Target, a flavodoxin from a Candidatus Bathyarchaeota archaeon: MKTLIIYYTRTGNTKFIAESIASELGADTEEVIDLKNRQGRLAFLPAGKDATQGKETEIPQTKRTPTEYDLIIIAQPVWAGSPTPAIRTYLNKTDLSGKKVALFFSDAGLGKAVEKTKALIPNSTFVAELALSAKACKNKEEAQKKLVEWSNTLKTV

Starting binder, a 65-residue minibinder: LDFLRALMESGLSPEDMRVLYRYAQGGDDSDDDEDFEAFDRILGRMPEETRVRILDAAQEFAKRN

Predicted structure:
């Protein structure tokens, strides 16, 4: 099973997660970069508003071609109960029809983020989802243990 | 003004209102994903219109303080 991990990270937590899953599965990774500045104190306010309003953002062209893969993993934080603008933009530009899709969230305050992310990926088969709290994502040993377990479940989807 | 009214109309517990209010006051807190998650836990349970109203009011409040 050939696997691609598409991820967005603001502070690097989701990058660590994506790299850990990729090591367990032998998967390729692709980082979706948000060209809008999302760093700094009070960054939640504009970021959460953009995400809530379903706004897109500017992202660079990605290098990996999803058609070459069997399983696609989408990994991102949650902002105000919504998918991030970077991942929304990627999914709106990318056809994942007919693919198996797993969802990872580096934030346990999901709200309706799972449902909203699935709505961005029509005609796919959702095979798994996992959310880890921000604290858990920062605890490397704890996160690694859960990610190995979850990655093993993905080997048989 | 508008921020405090939006918080009071939201149905939030006093503790959750304090978390949001302190964040918007713009202290010297570091940029931390745990702060984002606290807001996601609180705001993610609200209707989207209420969520946007609170975030708008917080932005205006932070600009003035």
């Amino acid at each position: 099973m050939k696997t691609l991990i598409i991820y967005y990270t603001r502070t690097g937590n989701t990058k660590f997660i994506a790299e850990s899953i990729a090591s367990e599965l032998g998967a390729d990774t692709e980082e979706v970069i948000d060209l809008k500045n999302r760093q700094g104190r009070l960054a939640f306010l504009p970021a959460g508003k953009d995400a809530t309003q379903g706004k897109e953002t500017e992202i660079p062209q990605t290098k990996r071609t999803p058609t070459e893969y069997d399983l696609i993993i989408i990994a991102q934080p949650v902002w105000a109960g919504s998918p991030t603008p970077a991942i929304r933009t990627y999914l709106n530009k990318t056809d994942l029809s007919g693919k198996k899709v797993a969802l990872f969230f580096s934030d346990a305050g999901l709200g309706k983020a799972v449902e909203k992310t699935k709505a961005l990926i029509p005609n796919s088969t959702f095979v798994a989802e996992l959310a880890l709290s921000a604290k858990a994502c920062k605890n490397k040993e704890e996160a690694q243990k859960k990610l190995v377990e979850w990655s093993n479940t993905l080997k048989t989807v | 003004l508008d921020f405090l009214r939006a918080l009071m109309e939201s149905g939030l517990s006093p503790e959750d209102m304090r978390v949001l209010y302190r964040y918007a006051q713009g202290g010297d807190d570091s940029d931390d994903d745990e702060d984002f998650e606290a807001f996601d836990r609180i705001l993610g349970r609200m209707p989207e219109e209420t969520r946007v109203r609170i975030l708008d009011a917080a932005q205006e409040f932070a600009k003035r303080n």

The site includes a target helix carrying R41, L42, F44, L45 and K49, and loops around R10, A80 and D107. The starting binder meets it with Y23 on helix 2, an acidic stretch leading into helix 3, and one face each of helices 3 and 4. All structures and outcomes here come from computer predictions, and none has been measured.

## Candidate 1

Would ordering R22→D + D40→S give a better binder than the starting design? Yes, it is predicted to be better.

Binder D40, on helix 3, sits near the target's acidic D107. Serine removes that like-charge pairing, keeps the hydrogen bond to the target's A80 backbone, adds one to the V78 backbone and packs against target F44. The new D22 only grazes target R41. Serine is the likelier contributor, though neither mutation is tested alone. Both enter the baseline, the best design so far.

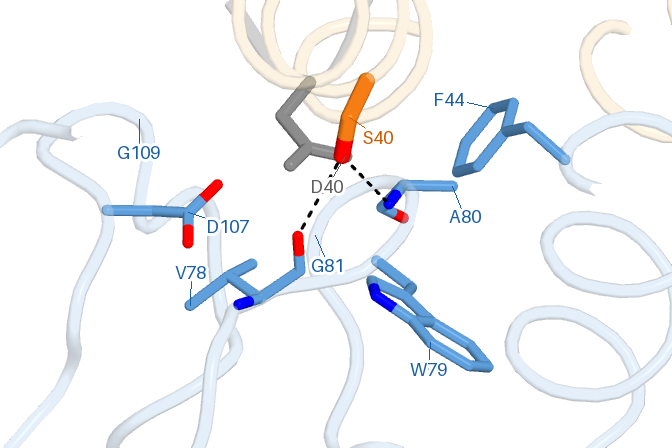
D40→S among target F44, V78, A80 and D107, with the old side chain gray, the new one orange and target residues blue. Here and below, any dashes link polar atoms that lie close in one sampled model; some don't hold up in repeat predictions, and the text doesn't count them.

## Candidate 2

Is G26→K + S40→A an upgrade over the baseline? No, it is a large predicted downgrade.

Without a hydroxyl, binder position 40 loses its hydrogen bonds to the backbone of target V78 and A80, a plausible cause. Lysine 26 gains a backbone hydrogen bond to target R41, but binder S30 and D35 lose contacts with that arginine, so either mutation may contribute. The baseline stays.

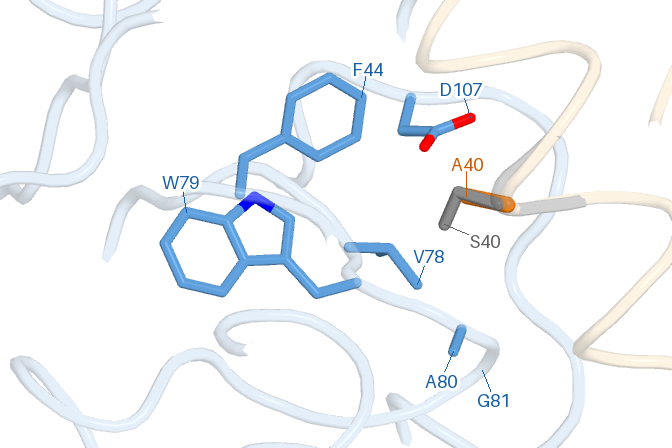
S40→A beside target F44, V78 and A80.

## Candidate 3

Would the binder bind better or worse after G27→D + S30→Y? Neither, predicted binding is similar.

Both loop positions lose touch with target R41, including the hydrogen bonds from S30. Binder Y23 shifts from that arginine to target L42 and A43, which may compensate. Neither mutation is kept.

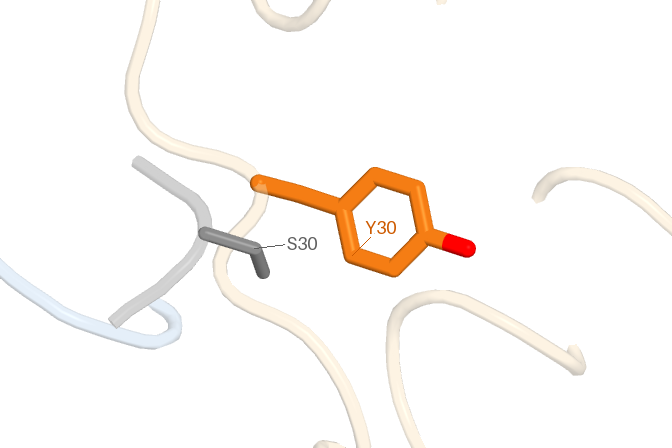
S30→Y, with the old binder laid onto the new pose and no target residue close enough to draw.

## Candidate 4

Would ordering Y23→E + R51→F + A58→L improve on the baseline? No, the prediction is far worse.

In the baseline, binder Y23 packs against target R41 and F44, R51 hydrogen-bonds to the target's A80 backbone, and A58 rests on target L45. The mutant cannot be placed reliably on the target, so its contacts are unknown. Losing a ring, losing a hydrogen-bond donor or crowding a small position could each matter. All three are dropped.

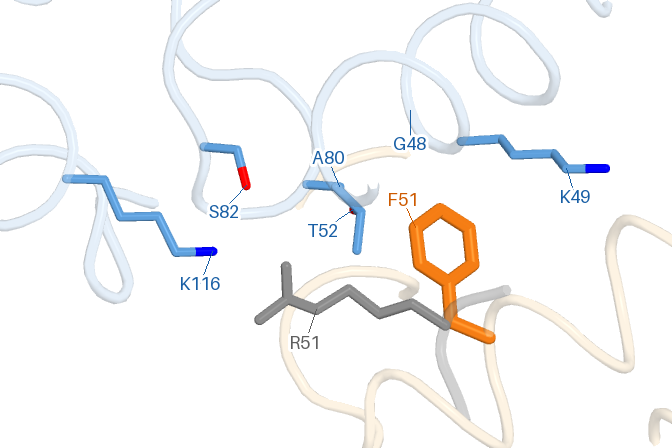
R51→F near target T52, A80 and K116.

## Candidate 5

Is F36→V an upgrade for binding? Yes, it is a predicted upgrade.

On helix 3, the phenylalanine touches target R10, F44 and W79, whereas valine touches only F44. Elsewhere, binder Y23 trades target F44 for L45, and binder D28 gains packing against target L42. The smaller side chain may let its neighbours settle better, though the contacts do not establish why. V36 joins the baseline.

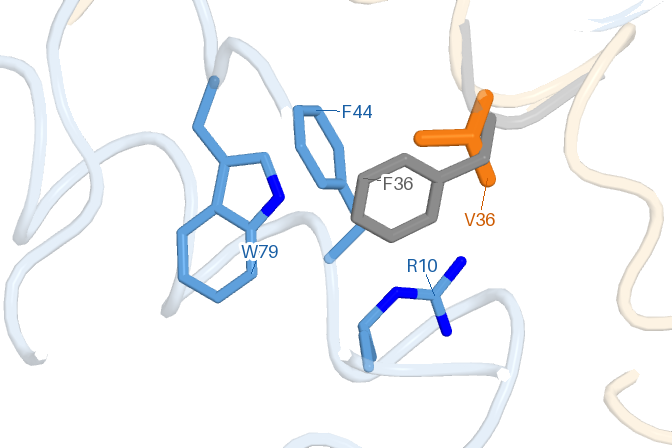
F36→V beside target R10, F44 and W79.

## Candidate 6

Does the binder fare better or worse after R41→S + G44→A + L55→F? Better, according to the prediction.

On helix 4, binder L55 packs against target L45, G48 and K49. Phenylalanine keeps these and also reaches target F44 and A80, plausibly filling a largely nonpolar hollow. On helix 3, alanine 44 packs against target A80 and should favor the helix more than glycine, while serine 41 gives up most of the arginine's contact with target G109. The credit cannot be divided, and all three are carried forward.

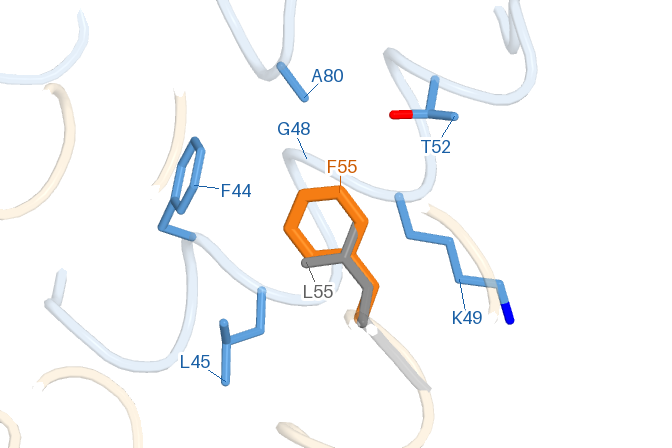
L55→F among target F44, L45, G48, K49 and A80.

## Candidate 7

Would ordering D33→P + R45→K give a better binder? No, the prediction is for an equivalent one.

Binder D33, at the start of helix 3, forms a salt bridge with target R10 and hydrogen bonds with T11 and N13. Proline loses these, although it generally suits a helix's first turn, which may offset the loss. Binder position 45 has no lasting target contact either way. The baseline is unchanged.

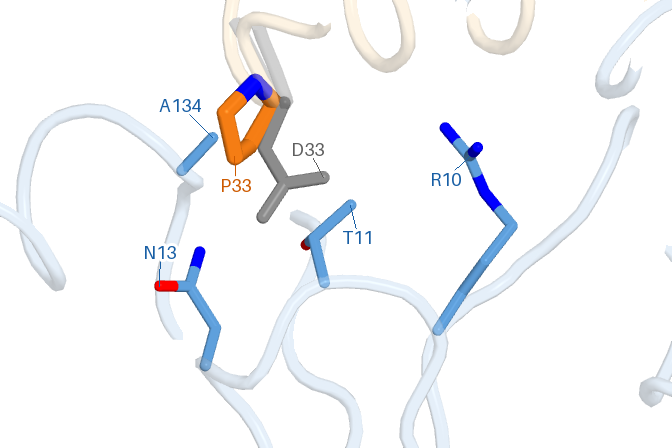
D33→P near target R10, T11 and N13.

## Candidate 8

Is D32→N + E48→K an upgrade? No, it is a sideways move in predicted binding.

Asparagine 32 loses the salt bridge to target K138, while lysine 48 packs against target T52 as glutamate did. Neither acidic charge seems essential, and the pair is set aside.

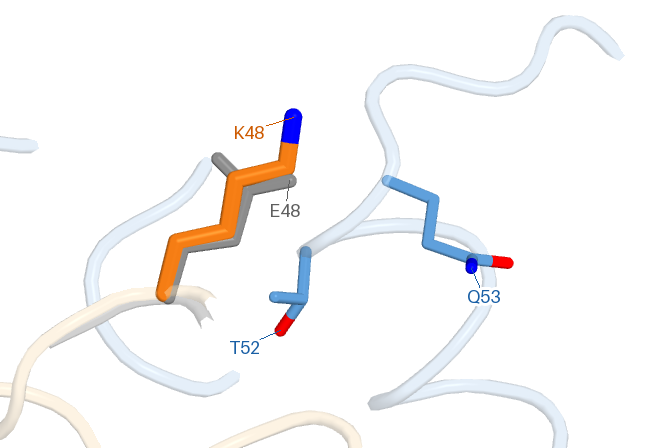
E48→K beside target T52 and Q53.

## Candidate 9

Would the binder bind better or worse after Y23→N? It is expected to bind far worse.

The tyrosine packs against target R41, F44 and L45 and hydrogen-bonds with R41. The short, polar asparagine merely brushes R41, and binder D35 also loses its packing there. This single mutation suggests that the large ring anchors helix 2, and that its loss could account for much of candidate 4's result. Y23 stays.

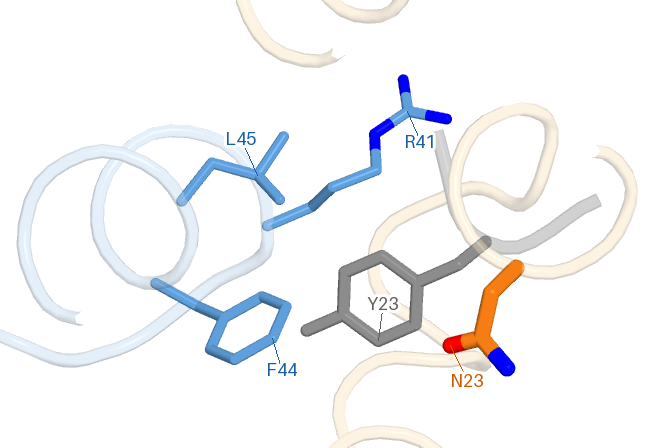
Y23→N beside target R41, F44 and L45.

## Candidate 10

Would ordering G26→A + R51→K get me a better binder? No, the two are predicted to be equivalent.

Lysine 51 reproduces the arginine's packing against target T52 and its hydrogen bond to the A80 backbone, and is likewise near the positive target K116. Alanine 26 adds packing against target R41 without evident benefit. Neither is adopted.

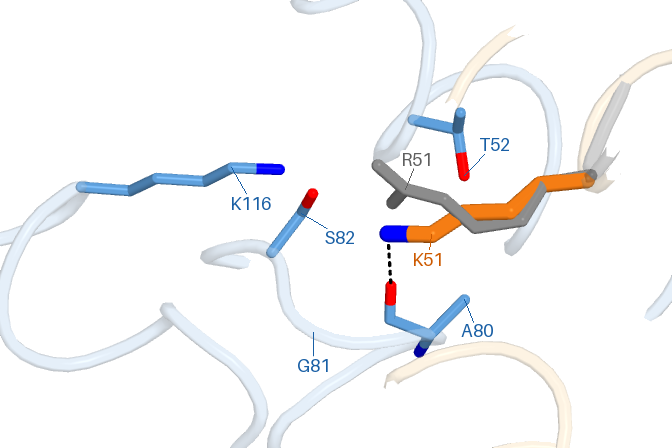
R51→K near target T52, A80 and K116.

## Candidate 11

Is A44→N + F55→Q an upgrade over the baseline? No, predicted binding drops sharply.

Glutamine 55 hydrogen-bonds to target G48 and T52 but gives up the ring's packing against F44, L45 and A80. Asparagine 44 leaves target A80 for G81 and G111 and bonds to the G109 backbone. The new hydrogen bonds apparently cannot replace the nonpolar packing, though the mutations' shares are unknown. Both are discarded.

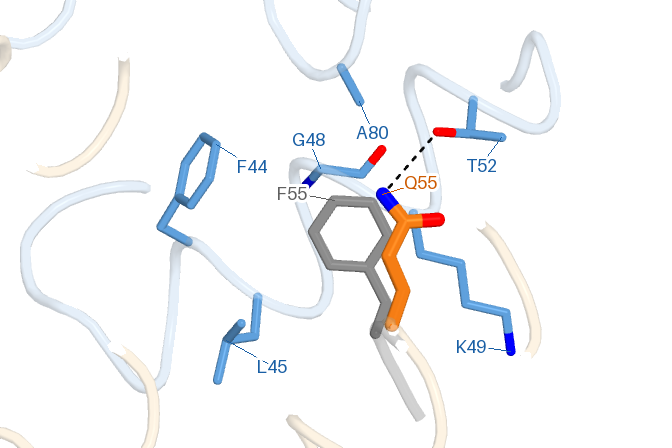
F55→Q among target F44, L45, G48, T52 and A80.

## Candidate 12

Is binding better or worse after E37→M + L43→F? Much worse, in the prediction.

Binder E37, on helix 3, hydrogen-bonds to the backbone of target A108 and A134, despite lying near the acidic D107. Methionine removes the charge conflict and packs against target P77 and S106, but loses both bonds. Phenylalanine 43 presses on target A80, while binder Y23 and D28 lose contacts along the target helix. Lost bonds or added bulk could be responsible, and the baseline stands.

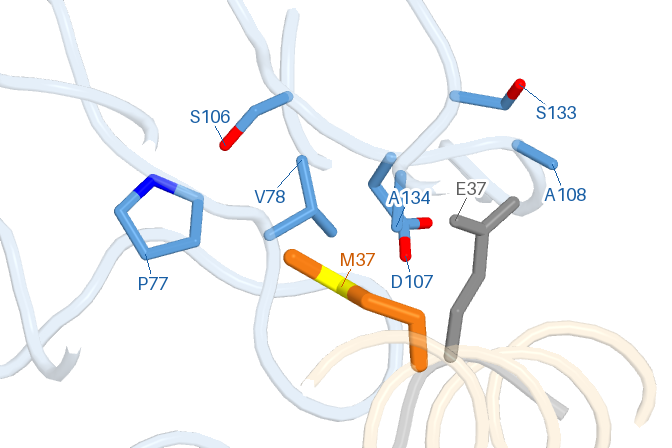
E37→M among target P77, S106, D107, A108 and A134.

## Candidate 13

Would ordering E48→V + R51→K give a better binder? No, it is modelled as equivalent.

Valine 48 still packs against target T52, and lysine 51 again keeps the hydrogen bond to the target's A80 backbone. Binder A44 loses its packing on A80 at no apparent cost. Neither mutation is kept.

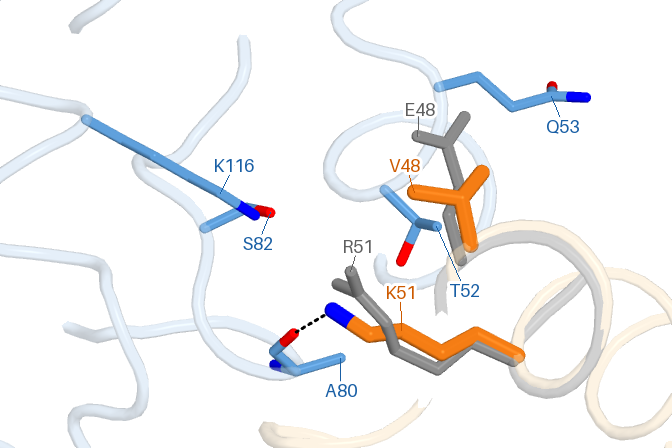
R51→K and E48→V near target T52, Q53, A80 and K116.

## Candidate 14

Is E48→V alone an upgrade? No, the predicted move is sideways.

Valine here makes only faint contact with target T52, where glutamate packed against it. With acidic, basic and nonpolar residues all faring alike, binder position 48 appears to contribute little. E48 remains.

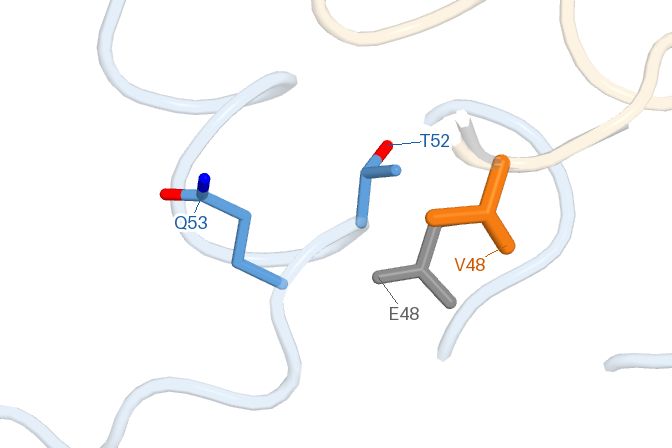
E48→V beside target T52 and Q53.

## Candidate 15

Would the binder do better or worse after D22→T + S30→V + F55→H? Far worse, the prediction says.

Histidine 55 retains target L45, G48 and K49 but misses F44 and A80. Positions 22 and 30 lose only slight contacts with target R41, though binder Y23 and D28 also lose hydrogen bonds to it. Leucine at 55 had the same partners as histidine, so polarity may matter as well as reach. This fits the glutamine result, without isolating position 55. All three are dropped.

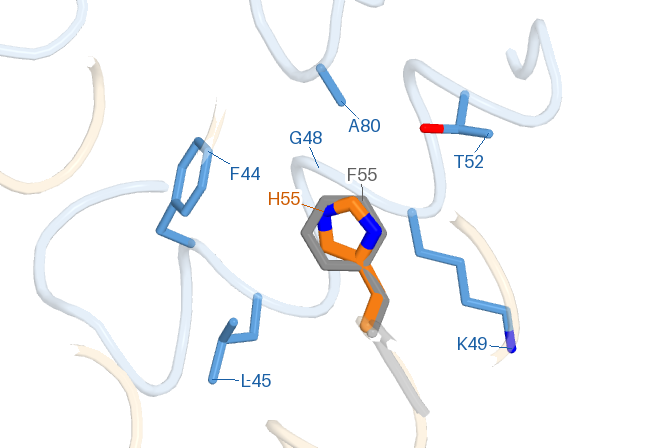
F55→H among target F44, L45, G48, K49 and A80.

## Candidate 16

Would ordering D22→Q improve on the baseline? No, an equivalent binder is expected.

Both side chains only skim target R41. The negative charge at binder position 22 therefore seems unimportant, which supports S40 as the likelier source of candidate 1's gain. D22 stays.

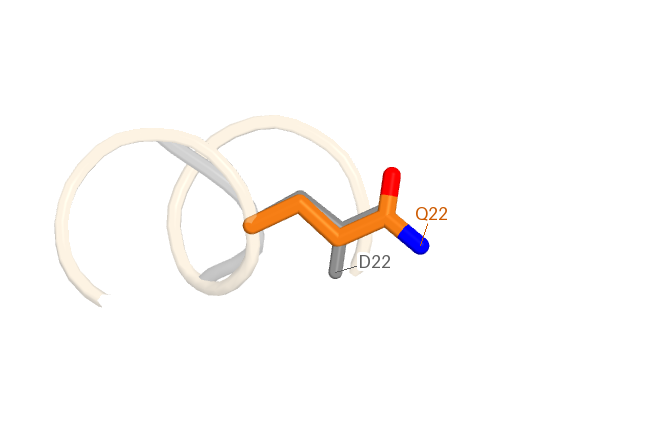
D22→Q, with no target residue near enough to draw.

## Candidate 17

Is E9→N + V19→T + D33→P an upgrade? No, it is computed to be a sideways move.

Binder positions 9 and 19, on helices 1 and 2, make no consistent target contact before or after. Proline 33 again gives up the bonds to target R10, T11 and N13 with no evident penalty. The baseline is retained.

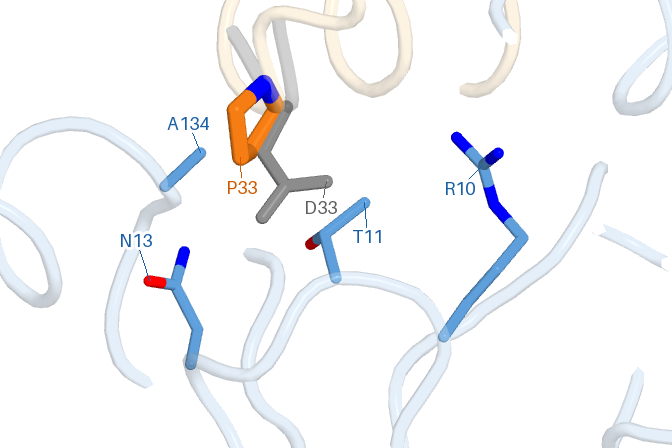
D33→P beside target R10, T11, N13 and A134.

## Candidate 18

Would binding be better or worse after G26→D + D35→V? Neither, it should be similar.

Valine 35 loses the salt bridge to target R41, and aspartate 26 finds no stable partner. Binder Y23 also lets go of that arginine, but it and binder S30 pick up target L42. As in candidate 3, this edge seems able to exchange one set of contacts for another. Neither mutation is adopted.

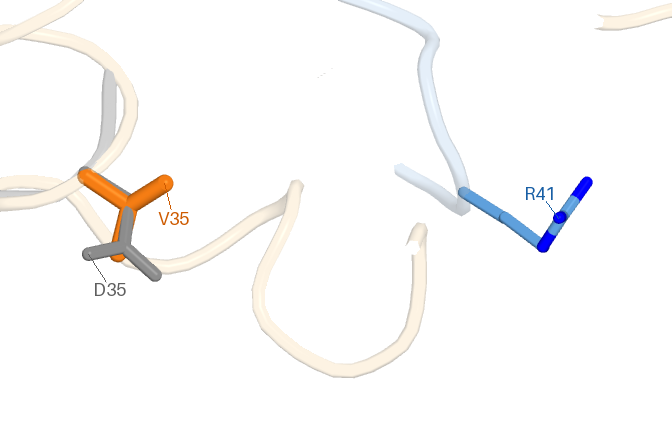
D35→V beside target R41.

## Candidate 19

Would ordering G26→A + D33→P + D35→E give a better binder? No, the prediction is about the same.

Glutamate 35 preserves the salt bridge with target R41, alanine 26 barely reaches that residue, and proline 33 once more sheds the aspartate's polar contacts. The baseline stays.

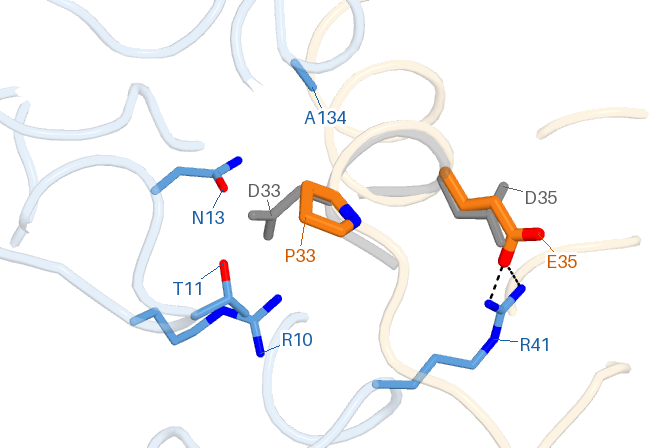
D33→P and D35→E near target R10, T11, N13 and R41.

## The resulting design

The best design is candidate 6, which carries R22→D + F36→V + D40→S + R41→S + G44→A + L55→F. Its interface is modelled with confidence, and it is predicted to bind far better than the starting design.

Final sequence: LDFLRALMESGLSPEDMRVLYDYAQGGDDSDDDEDVEAFSSILARMPEETRVRIFDAAQEFAKRN

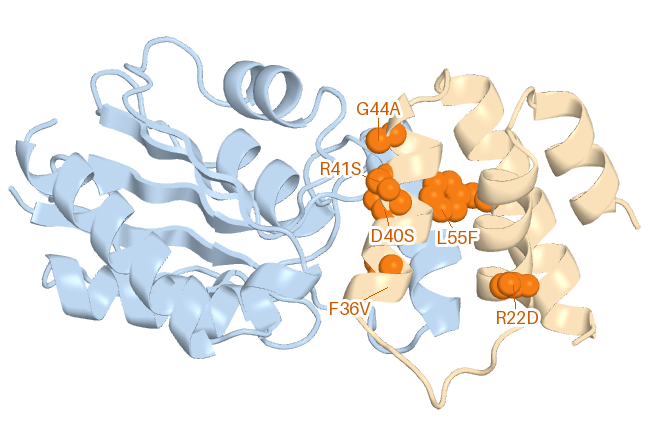
The whole final complex, with the target pale blue, the binder pale orange and side chains that differ from the start as orange spheres.

## What this target wants

The predictions favor nonpolar cover over target F44 and L45. Binder Y23 has the clearest support, and F55 appears to complement it by reaching across to target A80. Polar replacements for either ring are best avoided. Bulk is not useful everywhere, since valine is preferred to phenylalanine at binder position 36.

Along the target's loops, the predictions favor side chains that hydrogen-bond to backbone: a small, neutral serine at binder position 40, glutamate at 37, and arginine or lysine at 51. Designs that give up these bonds fare poorly, though always with other mutations present. Beside target A80, the favored design has leucine at binder position 43 and alanine at 44, and larger residues there appear only in much poorer candidates.

Salt bridges from binder positions 32, 33 and 35 can each be lost with little predicted change, and positions 22 and 48 tolerate varied side chains. These offer room for adjustment, provided the aromatic packing and the hydrogen bonds to the target's loop backbone are preserved.